# Side-chain swaps in a minibinder against tryptophan synthase alpha chain

The target was the tryptophan synthase alpha chain of Buchnera aphidicola.

Target sequence: MKSRYKILFKKLSSKKEYCFIPFVVLGDPSMDVSLELINILIKSGADALELGIPFSDPISDGIIIQKAHDRALKNNVTVKQFFGAIQNIRCKYPTIPIGILTYANLILYHKLKYFYSCCSSYGVDSVLIADVPIEESYLFKKIANMYKVLSVFACPPDANADLVKKIADNSQGYVYLVSRPGVTGIQKIYSNRLLVQTIKKLKKYQSCPIIQGFGINKPMQVKDILKTGIQGIVCGSCIVKIIEDNIYDVENMLIKMKKQVIRFKTETKNIFT

Starting binder: PAWRAALRRFLRRNRGLPPRTALREFSLFAIRYLAQQQNRGIDDPAANRAFKRGVQRELGRRYGRRLARRFHRQMGVRP

Here is the predicted structure of the unmutated complex.
């Protein structure tokens, strides 16, 4: 069976479009509103989804996303409710790729085989474990493969050639390329060179499509980011901030989410005119 | 118990870790050990809790209570 990511990237390539992936923490601000938000994300142009499972110590996430985990935790979302919500999404949207971005202890708490069997059964395409580097990932990847769940790995922007090769050979679905937000001046120029060099190495090693995360706050940044040679973007904080800023007005939250997704997706289509 | 020998080997091989890397290395060790137990079909929640407490205690003894509390939040949150 072809992966939903492979089908997606072939479709986007034939249309000369780039991939837009919003990230949300499932259950933020509540399960019902979260499912409405996901429906809006997909209908407004999301090509794939990245979903966080609420976790008490999301150390690899910035403050906006940490607050999203805190809000979702107040709803006492169980892992069964999480996968039930994914089944709901999958029944309505059979072709959209769905990835989970989570932490190792959450997977271990629910047991490796059970967690990945749920991913397979409920229609999750991929898992990225934020706090497990590729050199520590063997057992997770082994079990994921048994259940035909793809393992996605994050690539640092300054990874050495050996690490880039390992990530290119082992990441499935896509490669999550990390950029460093907030740098300016000489550090930004140096950081951009390292990022471009890493992208070139990933391509040289024939990696899966490269999707950049972090540092993407506004739709106007998208065209410049795509010029580096990547195949798409993951947007987390700028999507989740809309939830935070409109938490007391769900109708306005949904309207603003729709507008933001359309703006981002439009920039992934508007490459040459 | 087998986890005590594994912990002693880890501690011998990882002397002198800087505090900034110690939490990460102790956490990755714990993650690796627990994943290996599950891969072998071993399901012993009491032993796993004892293991986590042993790792936490050694981290605390060597690097202080702040890092031990951080480890507890990462590895002991959600029963």

All structures, and all judgments of whether a swap helped or hurt binding, were computed rather than measured.

## 1. I31V+Q38F

Predicted binding for I31V+Q38F was far weaker than for the starting design. On binder helix 2, I31 had rested against target A104, L108 and F140, while Q38 had hydrogen-bonded to the backbone of target L108 and L112. The mutant could not be placed reliably. Valine offers less hydrophobic surface and phenylalanine cannot make glutamine's hydrogen bonds, so either swap could have been responsible.

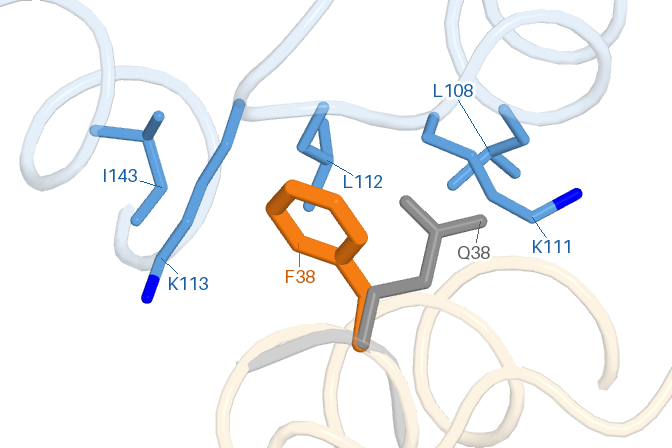
Q38F laid onto the earlier pose, with the old side chain gray, the new one orange and target residues, including L108, K111 and L112, blue. Here and below, any dashes link polar atoms that lie close in one sampled model; the text goes by what most predictions agree on, which may be fewer bonds.

## 2. D43A+P79S

Built from the starting design, D43A+P79S was predicted to be much the weaker binder. Binder loop residue D43 had grazed target K111, and the backbone of the binder's last residue, P79, had hydrogen-bonded to target Y109. No dependable complex emerged. Removing a negative charge near a lysine may have mattered, but the serine's effect could not be separated.

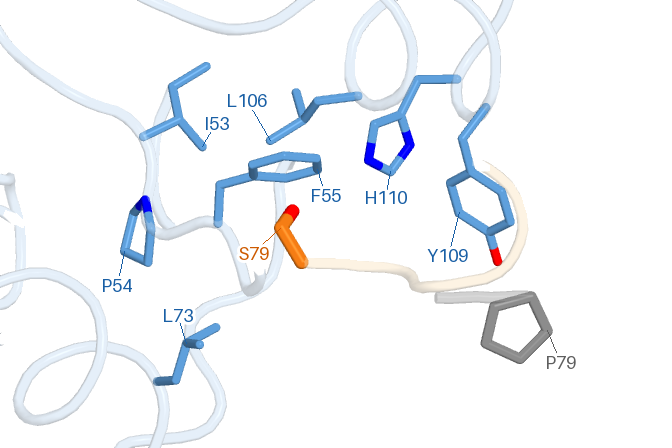
P79S laid onto the earlier pose, with target L106, Y109 and H110.

## 3. Q36S+Q74L

For Q36S+Q74L, expected binding was far below that of the starting design. On binder helix 2, Q36 had leaned on target L139, which the shorter serine scarcely reached. On helix 4, L74 kept the backbone hydrogen bond to target N105 and added contact with target F55. Lost cover over L139, or a nonpolar group in a partly polar patch, may have outweighed that gain.

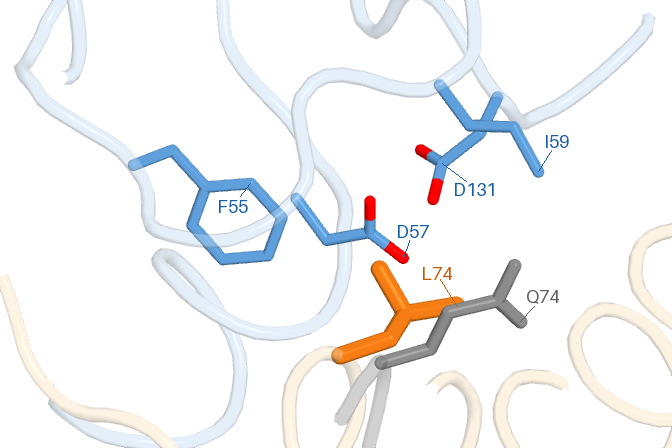
Q74L with target F55, D57, I59 and D131.

## 4. A35F+Q38E

Modelling of A35F+Q38E indicated severely impaired binding. Binder A35, on helix 2, had sat against target L139 and F140, and binder Q38 against target K111 and L112. The mutant's position was uncertain. A phenyl ring may not have fitted in place of a methyl group, and glutamate cannot donate hydrogen bonds to backbone carbonyls as glutamine can.

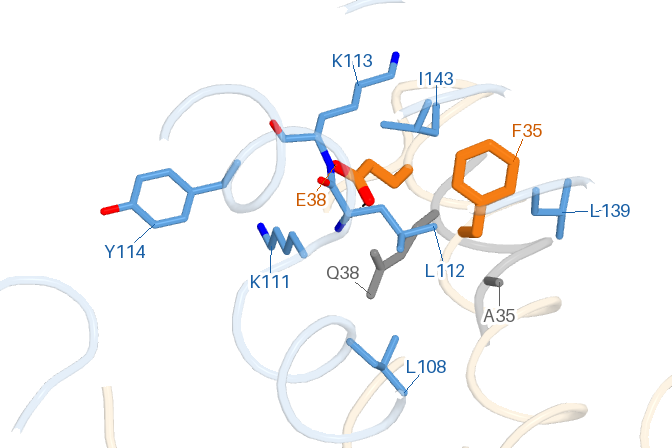
A35F+Q38E with target L108, K111, L112 and L139.

## 5. A35S+Q36V

Computed binding strength for A35S+Q36V was far lower than for the starting design. Both original residues had touched target L139, and the mutant had no trustworthy placement. Serine is small but would bring a hydroxyl to a nonpolar surface, while beta-branched valine suits helices poorly. Either could have unsettled this turn of binder helix 2.

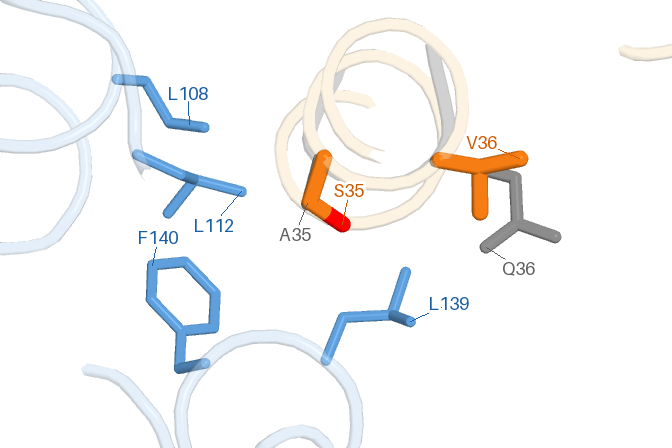
A35S+Q36V with target L108, L112, L139 and F140.

## 6. I31F+A35K

I31F+A35K, also made from the starting design, was modelled as by far the weaker binder. Binder I31 and A35 had together covered the hydrophobic patch around target F140. The new contacts could not be established, but a rigid ring might have crowded that patch, and burying a lysine's charge there would probably be costly.

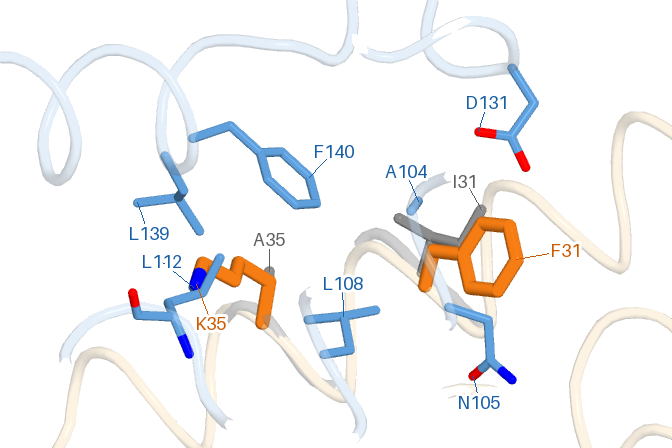
I31F+A35K laid onto the earlier pose, with target A104, L108, L139 and F140.

## 7. Q74N+P79F

For Q74N+P79F, binding was expected to be about on par with the starting design, which was retained. Binder N74 preserved the backbone hydrogen bond to target N105. Binder F79 lay against target V77, T78 and L106, its backbone now bonding to target H110 instead of Y109. Binder R70 and V77 also gained contact with target I59 and F55, respectively. Why the added contacts brought no advantage was unclear.

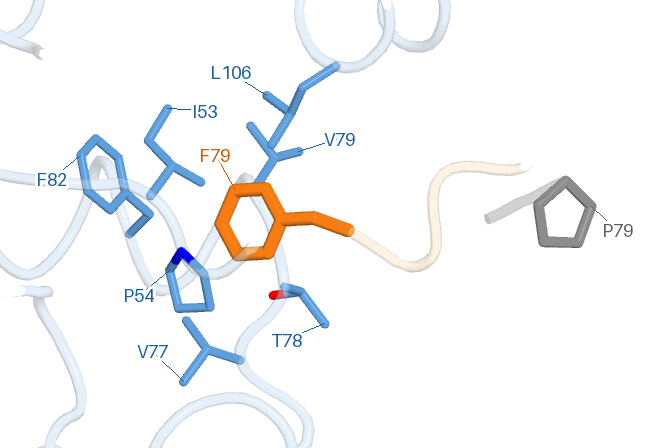
P79F with target V77, T78 and L106, the old binder laid onto the new pose.

## 8. Q38Y+P79E

The prediction for Q38Y+P79E was greatly impaired binding. No convincing bound arrangement was found. Tyrosine removed the amide with which binder Q38 had gripped the target backbone, and glutamate added charge at the binder's tip, formerly beside target Y109. The earlier losses involving Q38 cast suspicion on the tyrosine without isolating it.

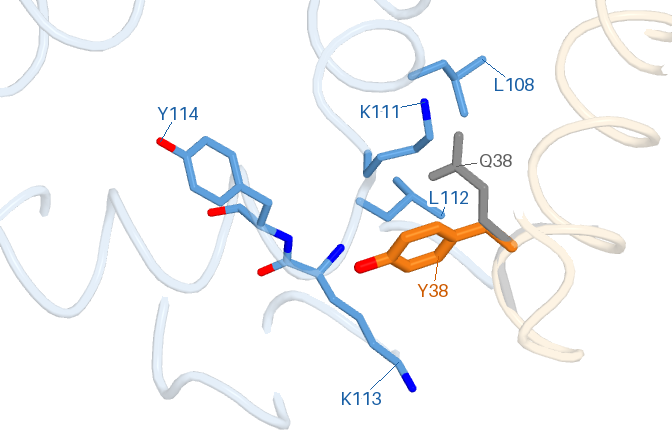
Q38Y laid onto the earlier pose, with target L108, K111 and L112.

## 9. R70Y+R78F

Predicted binding strength for R70Y+R78F was lower than for the starting design. On binder helix 4, R70 had formed a salt bridge with target D57, which tyrosine only brushed. In the binder's tail, F78 settled against target F55 and Y109, where arginine had hardly reached Y109. Binder I31 and R73 gained contact with target V132 and D57, respectively. The lost charge pair plausibly outweighed the extra packing.

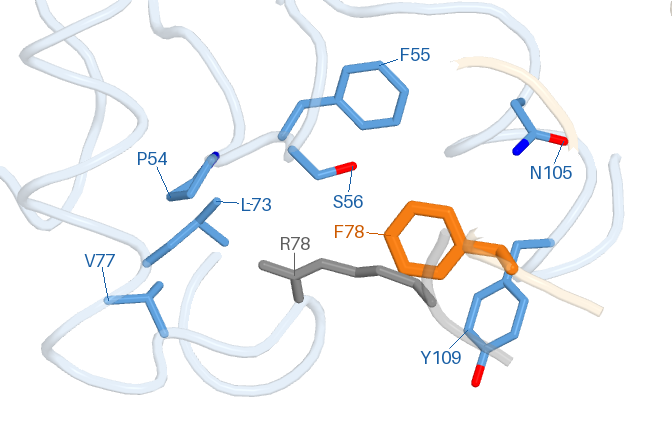
R78F with target F55, S56, N105 and Y109.

## 10. A35F+P79I

Built from the starting design, A35F+P79I was computed to be a far weaker binder. Its placement was too uncertain to show what became of binder A35's contact with target L139 and F140, or the tail's bond to target Y109. Both mutants containing A35F had now fared badly, consistent with limited room at that position.

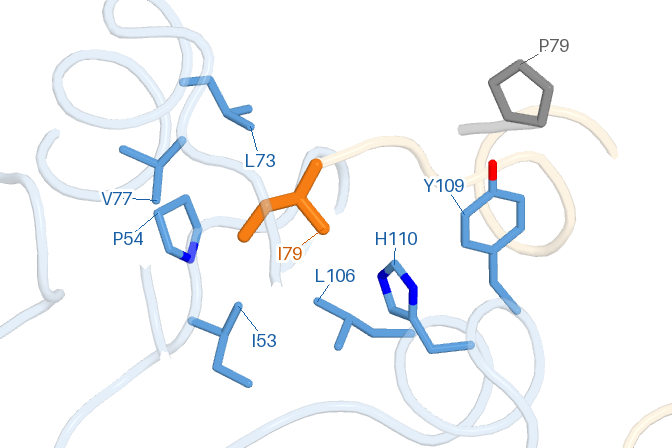
P79I laid onto the earlier pose, with target L106, Y109 and H110.

## 11. R78V+P79W

For R78V+P79W, binding was expected to be stronger than for the starting design, and it became the best design so far. Binder V78 made firmer contact with target Y109 than arginine had. Binder W79 gave up the backbone bond to Y109 but spread across target I53, P54, L73, V77, T78, V79 and L106, hydrogen-bonding to the backbone of target V77. Covering this largely nonpolar surface probably helped, though either swap could have contributed.

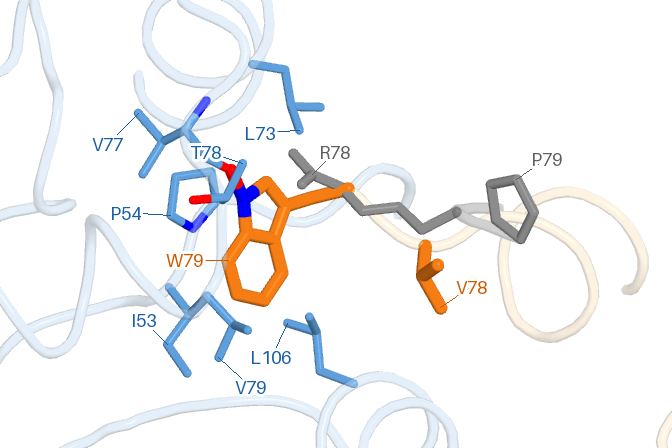
R78V+P79W with target I53, P54, L73, V77 and L106, the old binder laid onto the new pose.

## 12. Q38R+R73N

Modelling of Q38R+R73N gave sharply impaired binding relative to the best design so far. Binder Q38 had still held the backbone of target L108 and L112. Binder R73, on helix 4, had touched target D57 and bonded through its backbone to target S56. The mutant lacked a credible pose. Arginine may have been too long for the glutamine's site, or asparagine too short to reach D57.

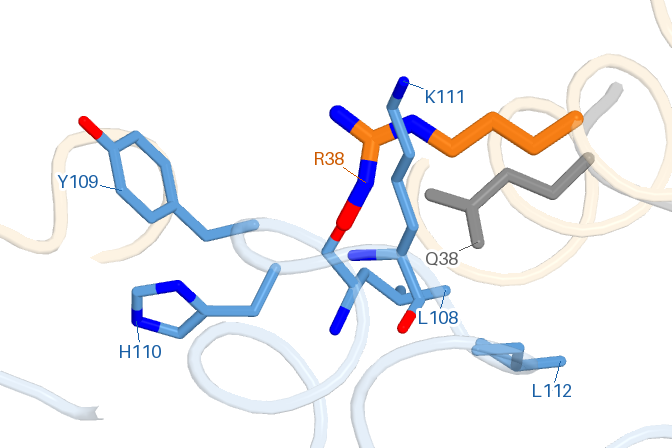
Q38R with target L108, K111 and L112.

## 13. D43A+R70N

Computed binding for D43A+R70N was far weaker than for the best design so far. In that design, binder D43 and R70 formed salt bridges with target K111 and D57, respectively. Both swaps removed a charge, and no reliable complex remained. This suggested that charge pairing mattered, without showing which pair mattered more.

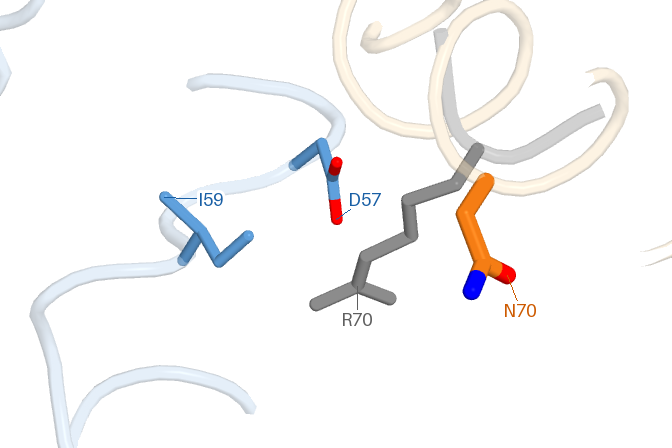
R70N laid onto the earlier pose, with target D57 and I59.

## 14. Q74R+W79Q

Q74R+W79Q was built from the best design so far and was predicted to be the stronger binder, so both swaps were carried forward. Binder R74 kept the backbone bond to target N105 and added a salt bridge with target D57. Binder Q79 lost tryptophan's broad packing but hydrogen-bonded to the backbone of target L73 and, through its own backbone, to target H110. The new polar interactions apparently more than repaid the loss.

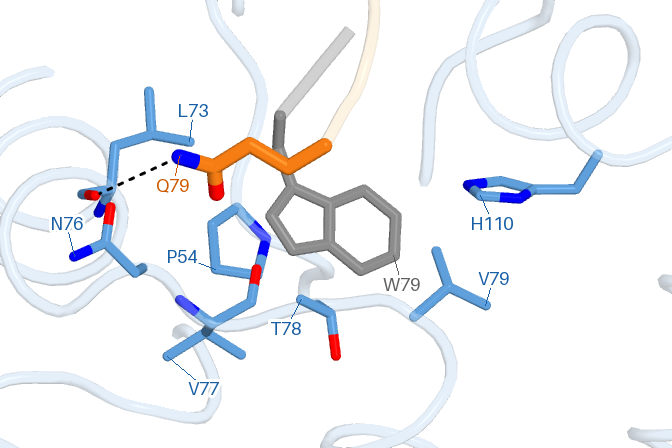
W79Q with target L73, V77 and H110.

## 15. T21N+Q79P

For T21N+Q79P, expected binding was roughly level with the best design so far, and the mutant was not adopted. Binder position 21, on helix 2, made no lasting target contact with either side chain. Binder P79 traded glutamine's hydrogen bonds for contact with target L106. Binder R73 lost its salt bridge to target D57, and binder V78 its contact with target N105. The contacts did not explain why these losses cost so little.

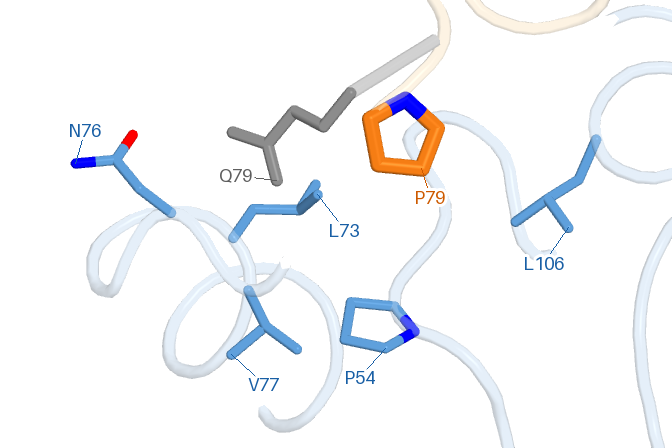
Q79P with target L73, V77 and L106.

## 16. N48D+Q79P

The prediction for N48D+Q79P was improved binding over the best design so far, and both swaps were kept. On binder helix 3, N48 had made no steady target contact, whereas D48 formed a salt bridge with target K111. Binder P79 lost the bond to target L73 but lay against target L106 and Y109 and kept the backbone bond to target H110. Binder V78 again lost contact with target N105. Because Q79P had brought no gain alongside T21N, the new salt bridge seemed the likelier cause.

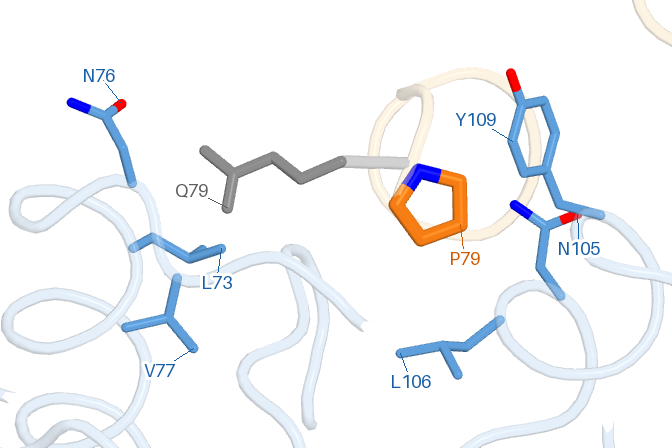
Q79P with target N105, L106 and Y109.

## The final design and the target's preferences

The best design overall was mutant 16, which differed from the start by N48D+Q74R+R78V and was predicted to bind far more strongly.

Final binder: PAWRAALRRFLRRNRGLPPRTALREFSLFAIRYLAQQQNRGIDDPAADRAFKRGVQRELGRRYGRRLARRFHRRMGVVP

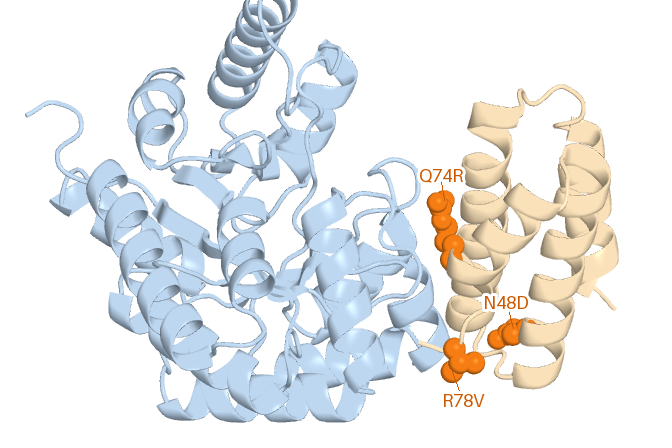
The whole final complex, with the target pale blue, the binder pale orange and the side chains that differ from the start as orange spheres.

The predictions favored a closely fitting binder helix 2: a medium aliphatic I31 against target A104, L108, V132 and F140, a small nonpolar A35 and a longer Q36 against target L139, and the amide of Q38 at the backbone of target L108 and L112. Every mutant that altered these binder positions fared far worse, although no swap was tested alone.

Around that core, they favored complementary charges: acidic binder D43 and D48 beside target K111, and basic binder R70, R73 and R74 around target D57. Binder R32 paired with target E136 but was never varied. In the binder's tail, the better designs placed a compact nonpolar V78 on target Y109, while position 79 accommodated proline, phenylalanine, tryptophan or glutamine.

On these predictions, the changes to avoid were resizing binder I31, adding bulk or polarity at A35, shortening Q36, replacing Q38, and removing the charges that faced target D57 and K111.